A binder for this site has to satisfy opposite charges while also covering greasy surface. The target is a bacterial polymerase nucleotidyl transferase domain-containing protein, and its helices present acidic and basic side chains alongside aromatic and aliphatic ones. Covering the hydrophobic groups is generally favorable, but stripping water from a nearby charge is costly unless the binder supplies a partner.

Target sequence: MEQKEILEGLRVYKKRFSKQYGILDIGVFGSVARGDYDNESDVDIVVRLQKQDLFLLAGLKYDLEETFHRSIDIVAYRDTMNPFLKKRIDREAVYV

Starting nanobody (VHH) sequence: QVQLQESGGGLVQPGGSLRLSCAASGFTSSIRSMSWVRQAPGEGREWVSGIHVRRGYLDYADSVKGRFTIARDNVKNTLYLLMDSLKSDDTAVYYCAKVTNPLYFDDLRFFDSWGQGTQVTVSS

Predicted structure:
């Protein structure tokens, strides 16, 4: 699955669910964002939410795995998150 | 592996109502999303409405929004289309279909199982 297909799927997902689930931003980071992945790699997803909700994150992971047929690693972006991960996301993420 | 059978079509006057049903059988646990599609004589297939089974998300084509209601009975594995305020332009064969990628339930390229259709005719 190419990067553009992943980004298109995220754009459609954001359009359909952003209001219902309080999604402020969603994007890819890691190997997909850098373009140096293969079809076996996990897809790293970052999301900004109006409210932190573990069940919502699990639902998003399930939905995106259903759409992409790939393993999804999803993180919620927070100002207080691990500084190394935050810096990596700030540098790499491609938002839709 | 999934069999779909539509019913409930018929002849109705403009402004009238009908309820279509689509009974699913076979490997019904594989159904993640379903849609209604219609085809008027001499026309291509037009997506009408779709529903995501797990998330409950649903949507409608602009041409039917506010007049049609999609619903699903998960226990009976039956999809419904409640059609109100019918117009002559709604005359078509109506099909239900299983959608392979639920995010794209309005894109016919992702439909893999179809019923045989039920005729709806709206005549003055």
């Amino acid at each position: 699955m190419e990067q553009k297909e992943i980004l298109e799927g995220l754009r459609v997902y954001k359009k359909r669910f952003s209001k219902q689930y309080g999604i402020l931003d969603i994007g890819v980071f890691g190997s997909v964002a850098r373009g140096d992945y293969d079809n076996e790699s996990d897809v790293d997803i970052v999301v900004r939410l109006q409210k932190q909700d573990l069940f919502l994150l699990a639902g998003l992971k399930y939905d995106l795995e259903e759409t992409f047929h790939r393993s999804i690693d999803i993180v919620a972006y927070r100002d207080t998150m691990n500084p190394f991960l935050k810096k990596r996301i700030d540098r790499e993420a491609v938002y839709v | 592996q999934v069999q779909l059978q539509e019913s409930g079509g018929g002849l109705v006057q403009p402004g009238g109502s009908l309820r279509l049903s689509c009974a699913a059988s076979g490997f019904t646990s594989s159904i993640r999303s379903m849609s209604w599609v219609r085809q008027a004589p001499g026309e291509g297939r037009e997506w009408v409405s779709g529903i995501h089974v797990r998330r409950g998300y649903l949507d409608y084509a602009d041409s039917v929004k506010g007049r049609f209601t999609i619903a699903r009975d998960n226990v009976k594995n039956t999809l419904y289309l409640l059609m109100d305020s019918l117009k002559s332009d709604d005359t078509a064969v109506y099909y239900c279909a299983k959608v392979t990628n639920p995010l794209y339930f309005d894109d016919l390229r992702f439909f893999d199982s179809w019923g045989q259709g039920t005729q709806v005719t709206v005549s003055s």

All structures and binding effects here were predicted by computation, and none was measured. Residues are numbered sequentially along each chain, not by an antibody scheme. Every swap was made in the binder, on the best design so far.

## Round 1: positions 58 and 107

The swaps were L58→T in CDR2 and D107→R in CDR3, where neither old residue had a steady hold on the target. The pair was predicted to improve binding and was carried forward.

R107 formed a salt bridge with target E8, while T58 made no lasting contact. Binder R54 also gained a salt bridge to target E66, and binder Y104 settled against target T67. Turning a negative charge positive near E8 plausibly helped, although neither swap was tested alone.

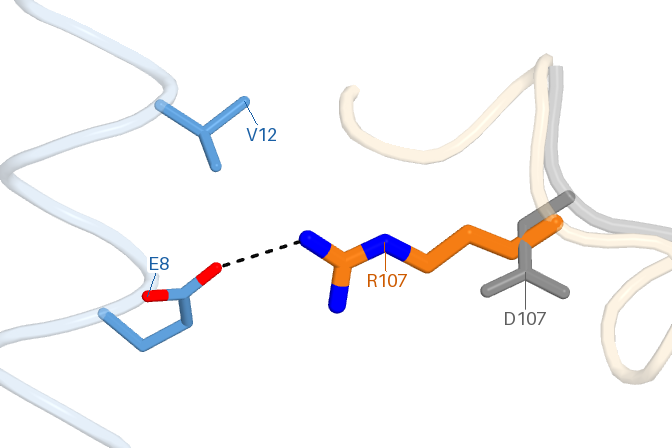
D107→R is shown with the old side chain in gray, the new one in orange, and target E8 and V12 in blue. Here and below, any dashes link polar atoms that lie close in one sampled model; the text counts only contacts that most of the models share.

## Round 2: positions 54, 105 and 107

This round combined R54→E, F105→I and R107→Y. R54 had rested on target Y62 and paired with target D63 and E66, F105 had leaned on target R16, and R107 had bridged to target E8. The variant was expected to be a far weaker binder and was dropped.

It could not be placed reliably on the target. A glutamate facing acidic residues suggests repulsion, but the other swaps may have contributed.

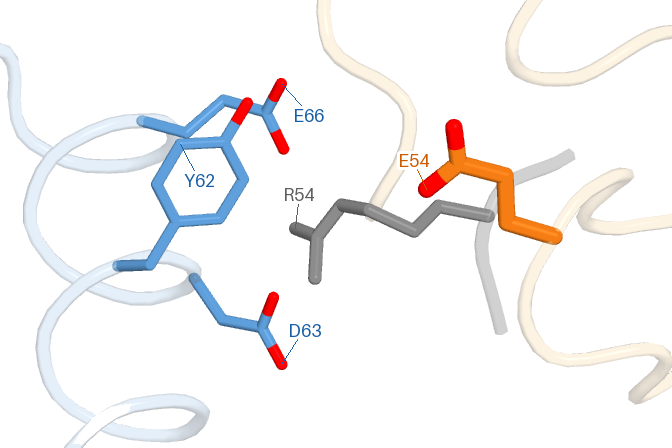
R54→E is shown with target Y62, D63 and E66.

## Round 3: position 32

R32→K altered a CDR1 arginine that formed a salt bridge with target E66. Predicted binding was essentially unchanged, and the arginine stayed.

The lysine only grazed target Y62 and E66. A close salt bridge here therefore seemed dispensable, at least while the positive charge remained.

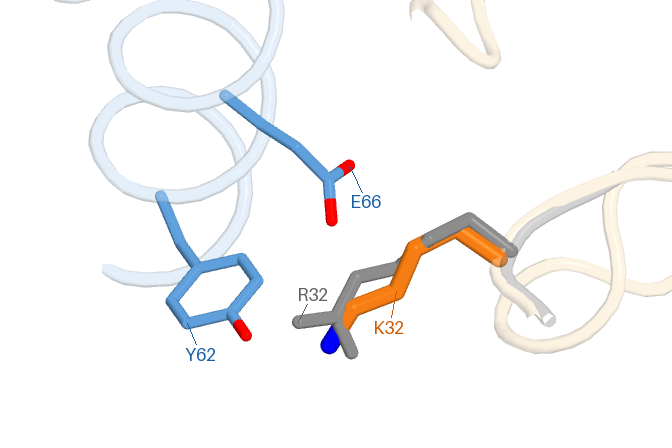
R32→K appears beside target Y62 and E66.

## Round 4: positions 54, 55 and 105

R54→K and F105→H changed the residues facing the target's acidic patch (D63 and E66) and its R16. With them came R55→L. That arginine had lain against target F17 and Y21, hydrogen-bonded to Y21 and the target G59 backbone, and paired with target D63. Together the swaps were predicted to impair binding severely, and none was kept.

No trustworthy bound arrangement emerged. Leucine cannot reproduce arginine's polar bonds, which offers one possible explanation.

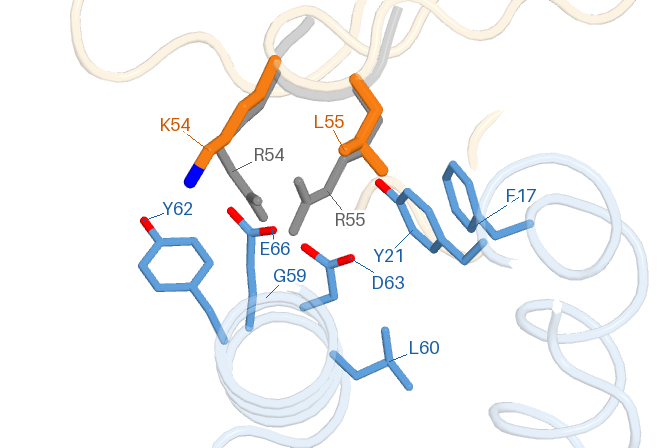
R55→L and R54→K are overlaid on the earlier design's pose, near target F17, Y21, Y62, D63 and E66.

## Round 5: positions 32 and 55

R32→S and R55→T put small hydroxyl side chains in place of arginines paired with target E66 and D63, respectively. A much weaker binder was expected, so the best design so far stood.

S32 hydrogen-bonded to target E66, and T55 touched target Q20 and Y21. Binder H52, R54 and Y57 picked up contacts, but R54 lost its bridge to target E66, and binder Y104 and F105 came away from target T67 and R16. Less positive charge facing the acidic patch may have unsettled the wider interface.

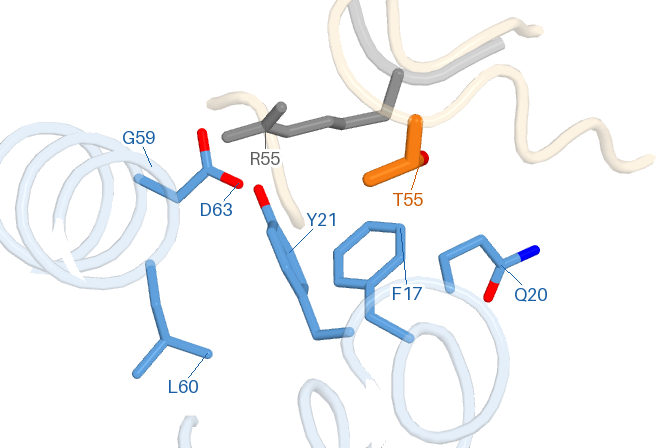
R55→T is shown among target F17, Q20, Y21 and D63.

## Round 6: positions 32, 54 and 57

R32→N and R54→I replaced arginines at the acidic patch, while Y57→E replaced a ring lying against target R16 and F17. The set was predicted to impair binding greatly and was discarded.

The binder's position was left uncertain. Removing positive charges and adding a negative one probably suited this acidic surface poorly.

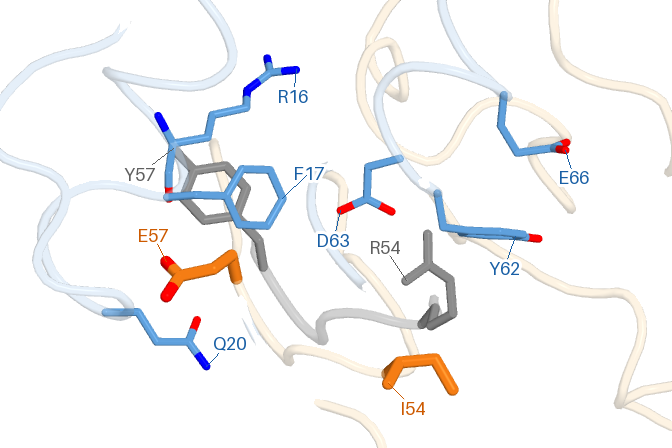
Y57→E and R54→I are drawn with target R16, F17, Y62, D63 and E66.

## Round 7: position 33

S33→G removed a CDR1 side chain that had no consistent contact with the target. This variant was expected to be a stronger binder and became the best design so far.

Glycine made no steady contact either, so contacts do not explain the gain. Its greater backbone freedom may have let the loop sit more comfortably.

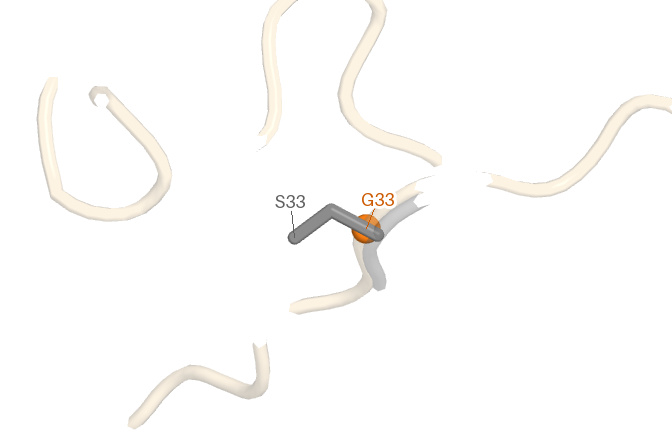
S33→G is shown with no target residue close enough to draw.

## Round 8: positions 32, 104 and 107

The swaps were R32→S, Y104→R and R107→D. The arginines had paired with target E66 and E8, respectively, and Y104 had covered target V12 and T67. Binding was predicted to be heavily impaired, and the variant was set aside.

With no dependable model of the complex, the reasons remain guesses. Aspartate could repel target E8, and the new arginine would bring a charge to the greasy target V12.

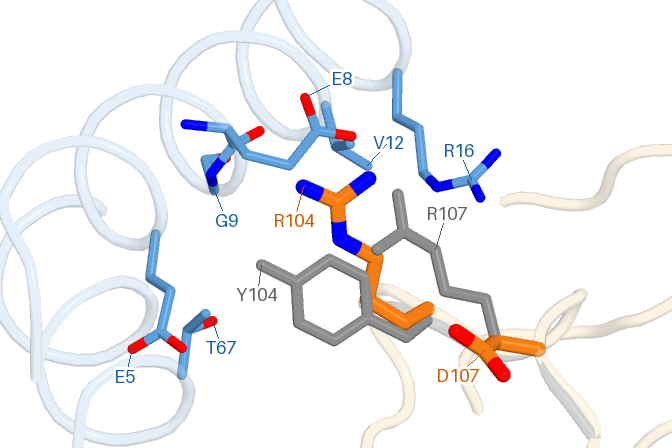
Y104→R and R107→D are laid onto the earlier design's pose, near target E8, V12, R16 and T67.

## Round 9: positions 55 and 103

R55→Y came with L103→M. R55 had reached target F17, Y21, G59 and D63. L103 had nestled among target G9, V12, Y13 and T67, its backbone hydrogen-bonded to target R16. The result was expected to be a far weaker binder and was not retained.

Its placement was unresolved. Tyrosine would forfeit the salt bridge to D63, and flexible methionine might fit less snugly than branched leucine, but the effects could not be separated.

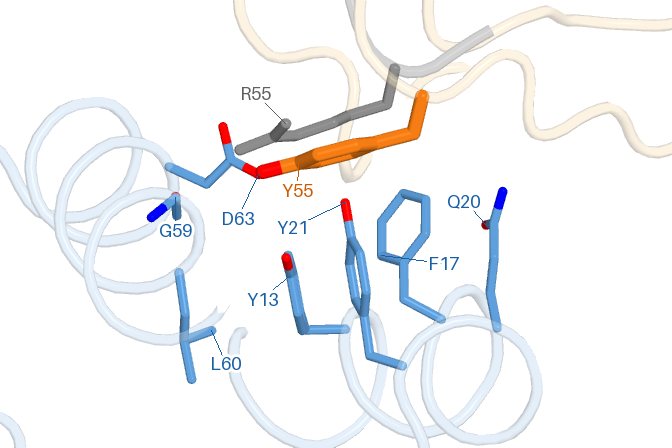
R55→Y is shown with target F17, Q20, Y21 and D63.

## Round 10: position 55

R55→L was tried alone, replacing the arginine that spanned the target's F17 and Y21 rings, G59 backbone and D63. This swap was predicted to impair binding sharply and was rejected.

No convincing complex was obtained. A purely hydrophobic side chain apparently could not serve this partly polar spot, which may also account for much of the loss in round 4.

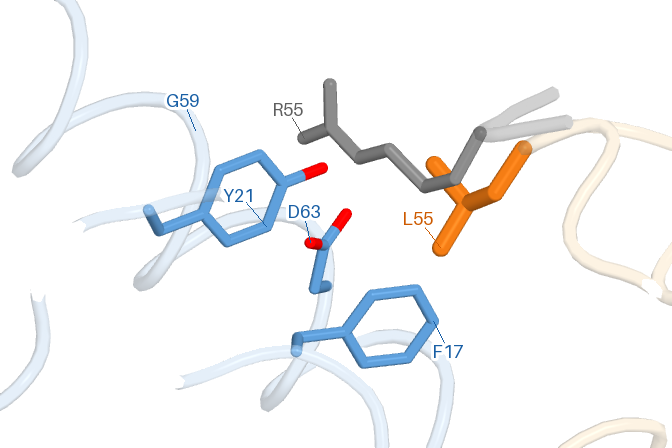
R55→L appears with target F17, Y21, G59 and D63.

## Round 11: positions 101 and 105

N101→H and F105→R both lay in CDR3. N101 had hydrogen-bonded to the backbone of target T67, and F105 had rested against target R16. Expected to be a much weaker binder, the variant went no further.

Its contacts could not be assigned with confidence. Histidine may have missed the geometry of the backbone bond, and arginine may have repelled target R16.

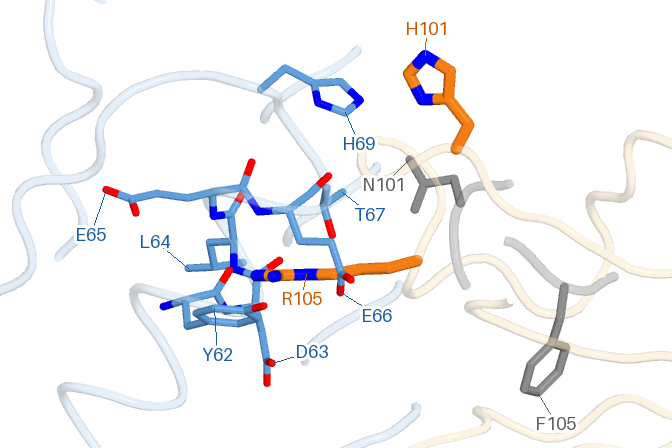
F105→R and N101→H are superimposed on the earlier design's pose, with target D63, E66, T67 and H69.

## Round 12: position 105

F105→Y added a hydroxyl to the ring beside target R16. Small as it was, the swap was predicted to impair binding greatly, and phenylalanine stayed.

Tyrosine still lay against R16 and even hydrogen-bonded to it, but binder D59 lost its salt bridge to that same residue. The new bond may have displaced a more valuable one, though this hardly explains so large a loss with certainty.

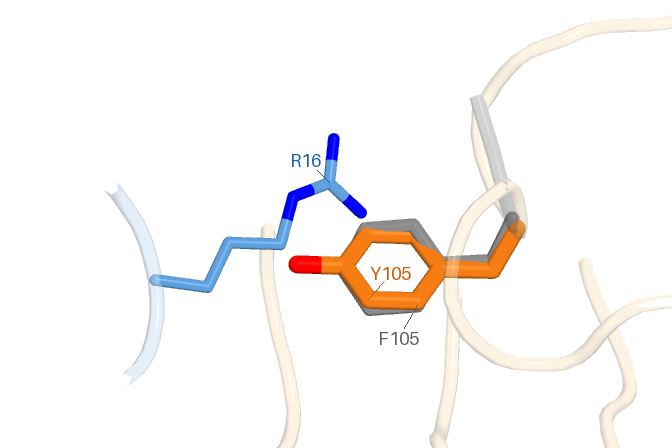
F105→Y is shown beside target R16.

## Round 13: positions 57, 108 and 111

Y57→V shrank a side chain touching target R16 and F17, while L108→E and F111→L changed CDR3 residues without stable target contacts. The variant was expected to bind about as well as the best design so far and was not adopted.

Valine kept contact with R16 and F17, and binder D59 gained a salt bridge to target K15. In this combination, position 57 did not seem to need an aromatic ring.

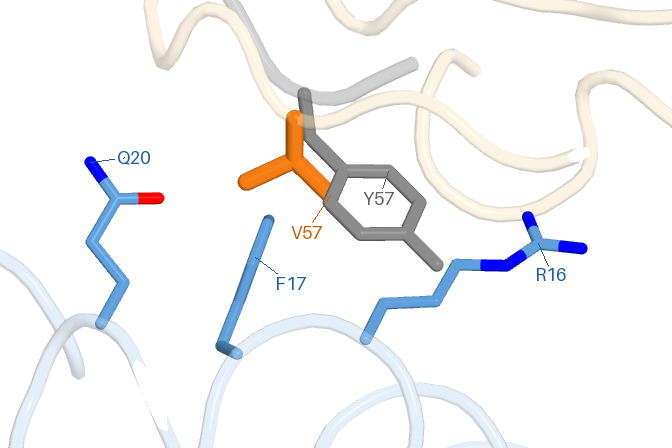
Y57→V is drawn with target R16, F17 and Q20.

## Round 14: positions 54, 103 and 105

R54→Y, L103→Y and F105→Q changed the arginine at the acidic patch, the leucine against target V12 and Y13, and the ring beside target R16. They were predicted to impair binding severely and were left behind.

No reliable binding position was found. Lost salt bridges, crowding by the larger residue at 103 and lost aromatic packing were all plausible causes.

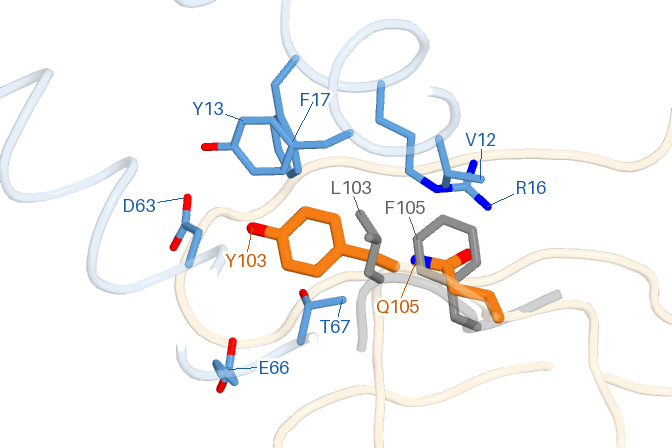
L103→Y and F105→Q are overlaid on the earlier design's pose, among target V12, Y13, R16, F17 and T67.

## Round 15: positions 54, 101 and 103

Next came R54→M, N101→S and L103→F. The old residues had engaged the target's acidic patch, its T67 backbone and the surface around its V12 and Y13, respectively. A far weaker binder was predicted, and nothing was carried forward.

The modelled complex was too uncertain to read. Methionine lacks arginine's charge, serine may have been too short and phenylalanine too bulky, but no single swap could be blamed.

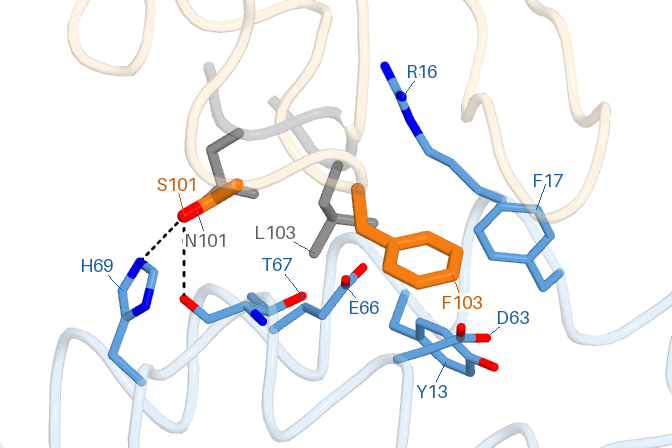
L103→F and N101→S are shown with target Y13, R16, F17, E66 and T67.

## Round 16: positions 32, 55 and 110

This round joined R32→K, R55→N and F110→Y. R32 had paired with target E66, R55 had contacted target F17, Y21, G59 and D63, and F110 had no regular partner on the target. The combination was predicted to improve binding and was kept.

K32 lay against target E66 and formed a salt bridge with it, while Y110 made no steady contact. N55 gave up the bridge to D63 but fitted against target F17 and Q20, hydrogen-bonding to target Y21 and, through its own backbone, to Q20. These bonds may explain why asparagine was accommodated when leucine was not; the threonine of round 5 had touched Q20 and Y21 without forming them. R32→K had been neutral alone in an earlier design, but the gain cannot be assigned to any one swap.

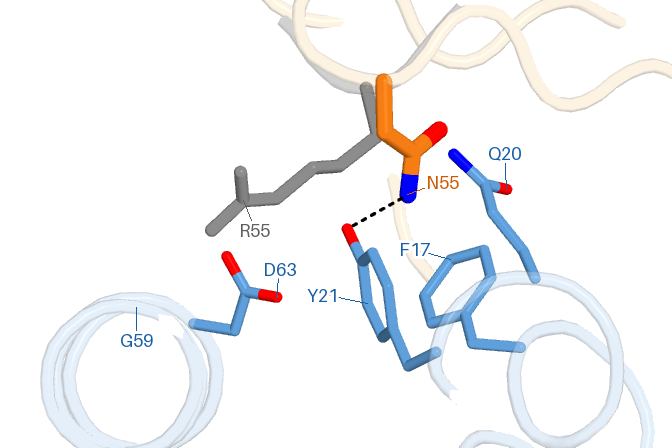
R55→N is shown with target F17, Q20, Y21, G59 and D63.

## The overall best design

The design from round 16 ranked highest, carrying R32→K, S33→G, R55→N, L58→T, D107→R and F110→Y. It was expected to be a far stronger binder than the start, and its interface was modelled with confidence.

Final sequence: QVQLQESGGGLVQPGGSLRLSCAASGFTSSIKGMSWVRQAPGEGREWVSGIHVRNGYTDYADSVKGRFTIARDNVKNTLYLLMDSLKSDDTAVYYCAKVTNPLYFDRLRYFDSWGQGTQVTVSS

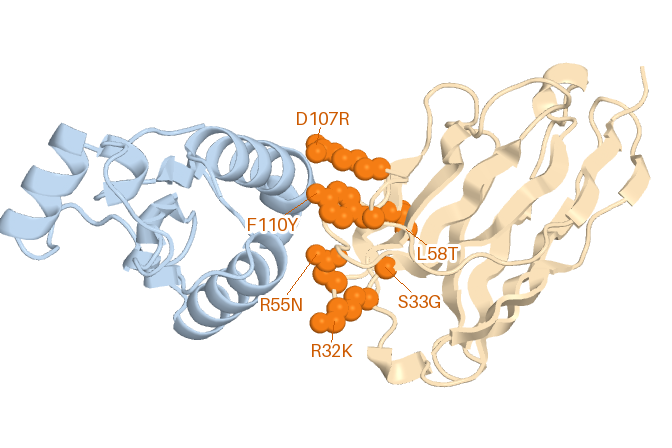
The whole final complex is shown with the target in pale blue, the binder in pale orange, and side chains that differ from the start as orange spheres.

## What this target wants

The predictions favor matched charges around a closely fitted hydrophobic center. Binder R54 met target D63 and E66, lysine or arginine at 32 met target E66, and R107 met target E8, while the binder's acidic D59 and D106 paired with target R16. Binder L103 covered the surface around target V12 and Y13, supported by Y104 and F105, and binder N101 held the target's T67 backbone.

Binder position 55 did best with arginine or asparagine, each combining packing with hydrogen bonds. Position 57 accepted tyrosine or valine, and glycine was preferred to serine at 33.

The clearest things to avoid are leucine at 55 and tyrosine at 105, each predicted to impair binding greatly on its own. Replacing R54, N101 or L103, or putting acids opposite the target's acids, also looks risky, although that evidence came only from combined swaps.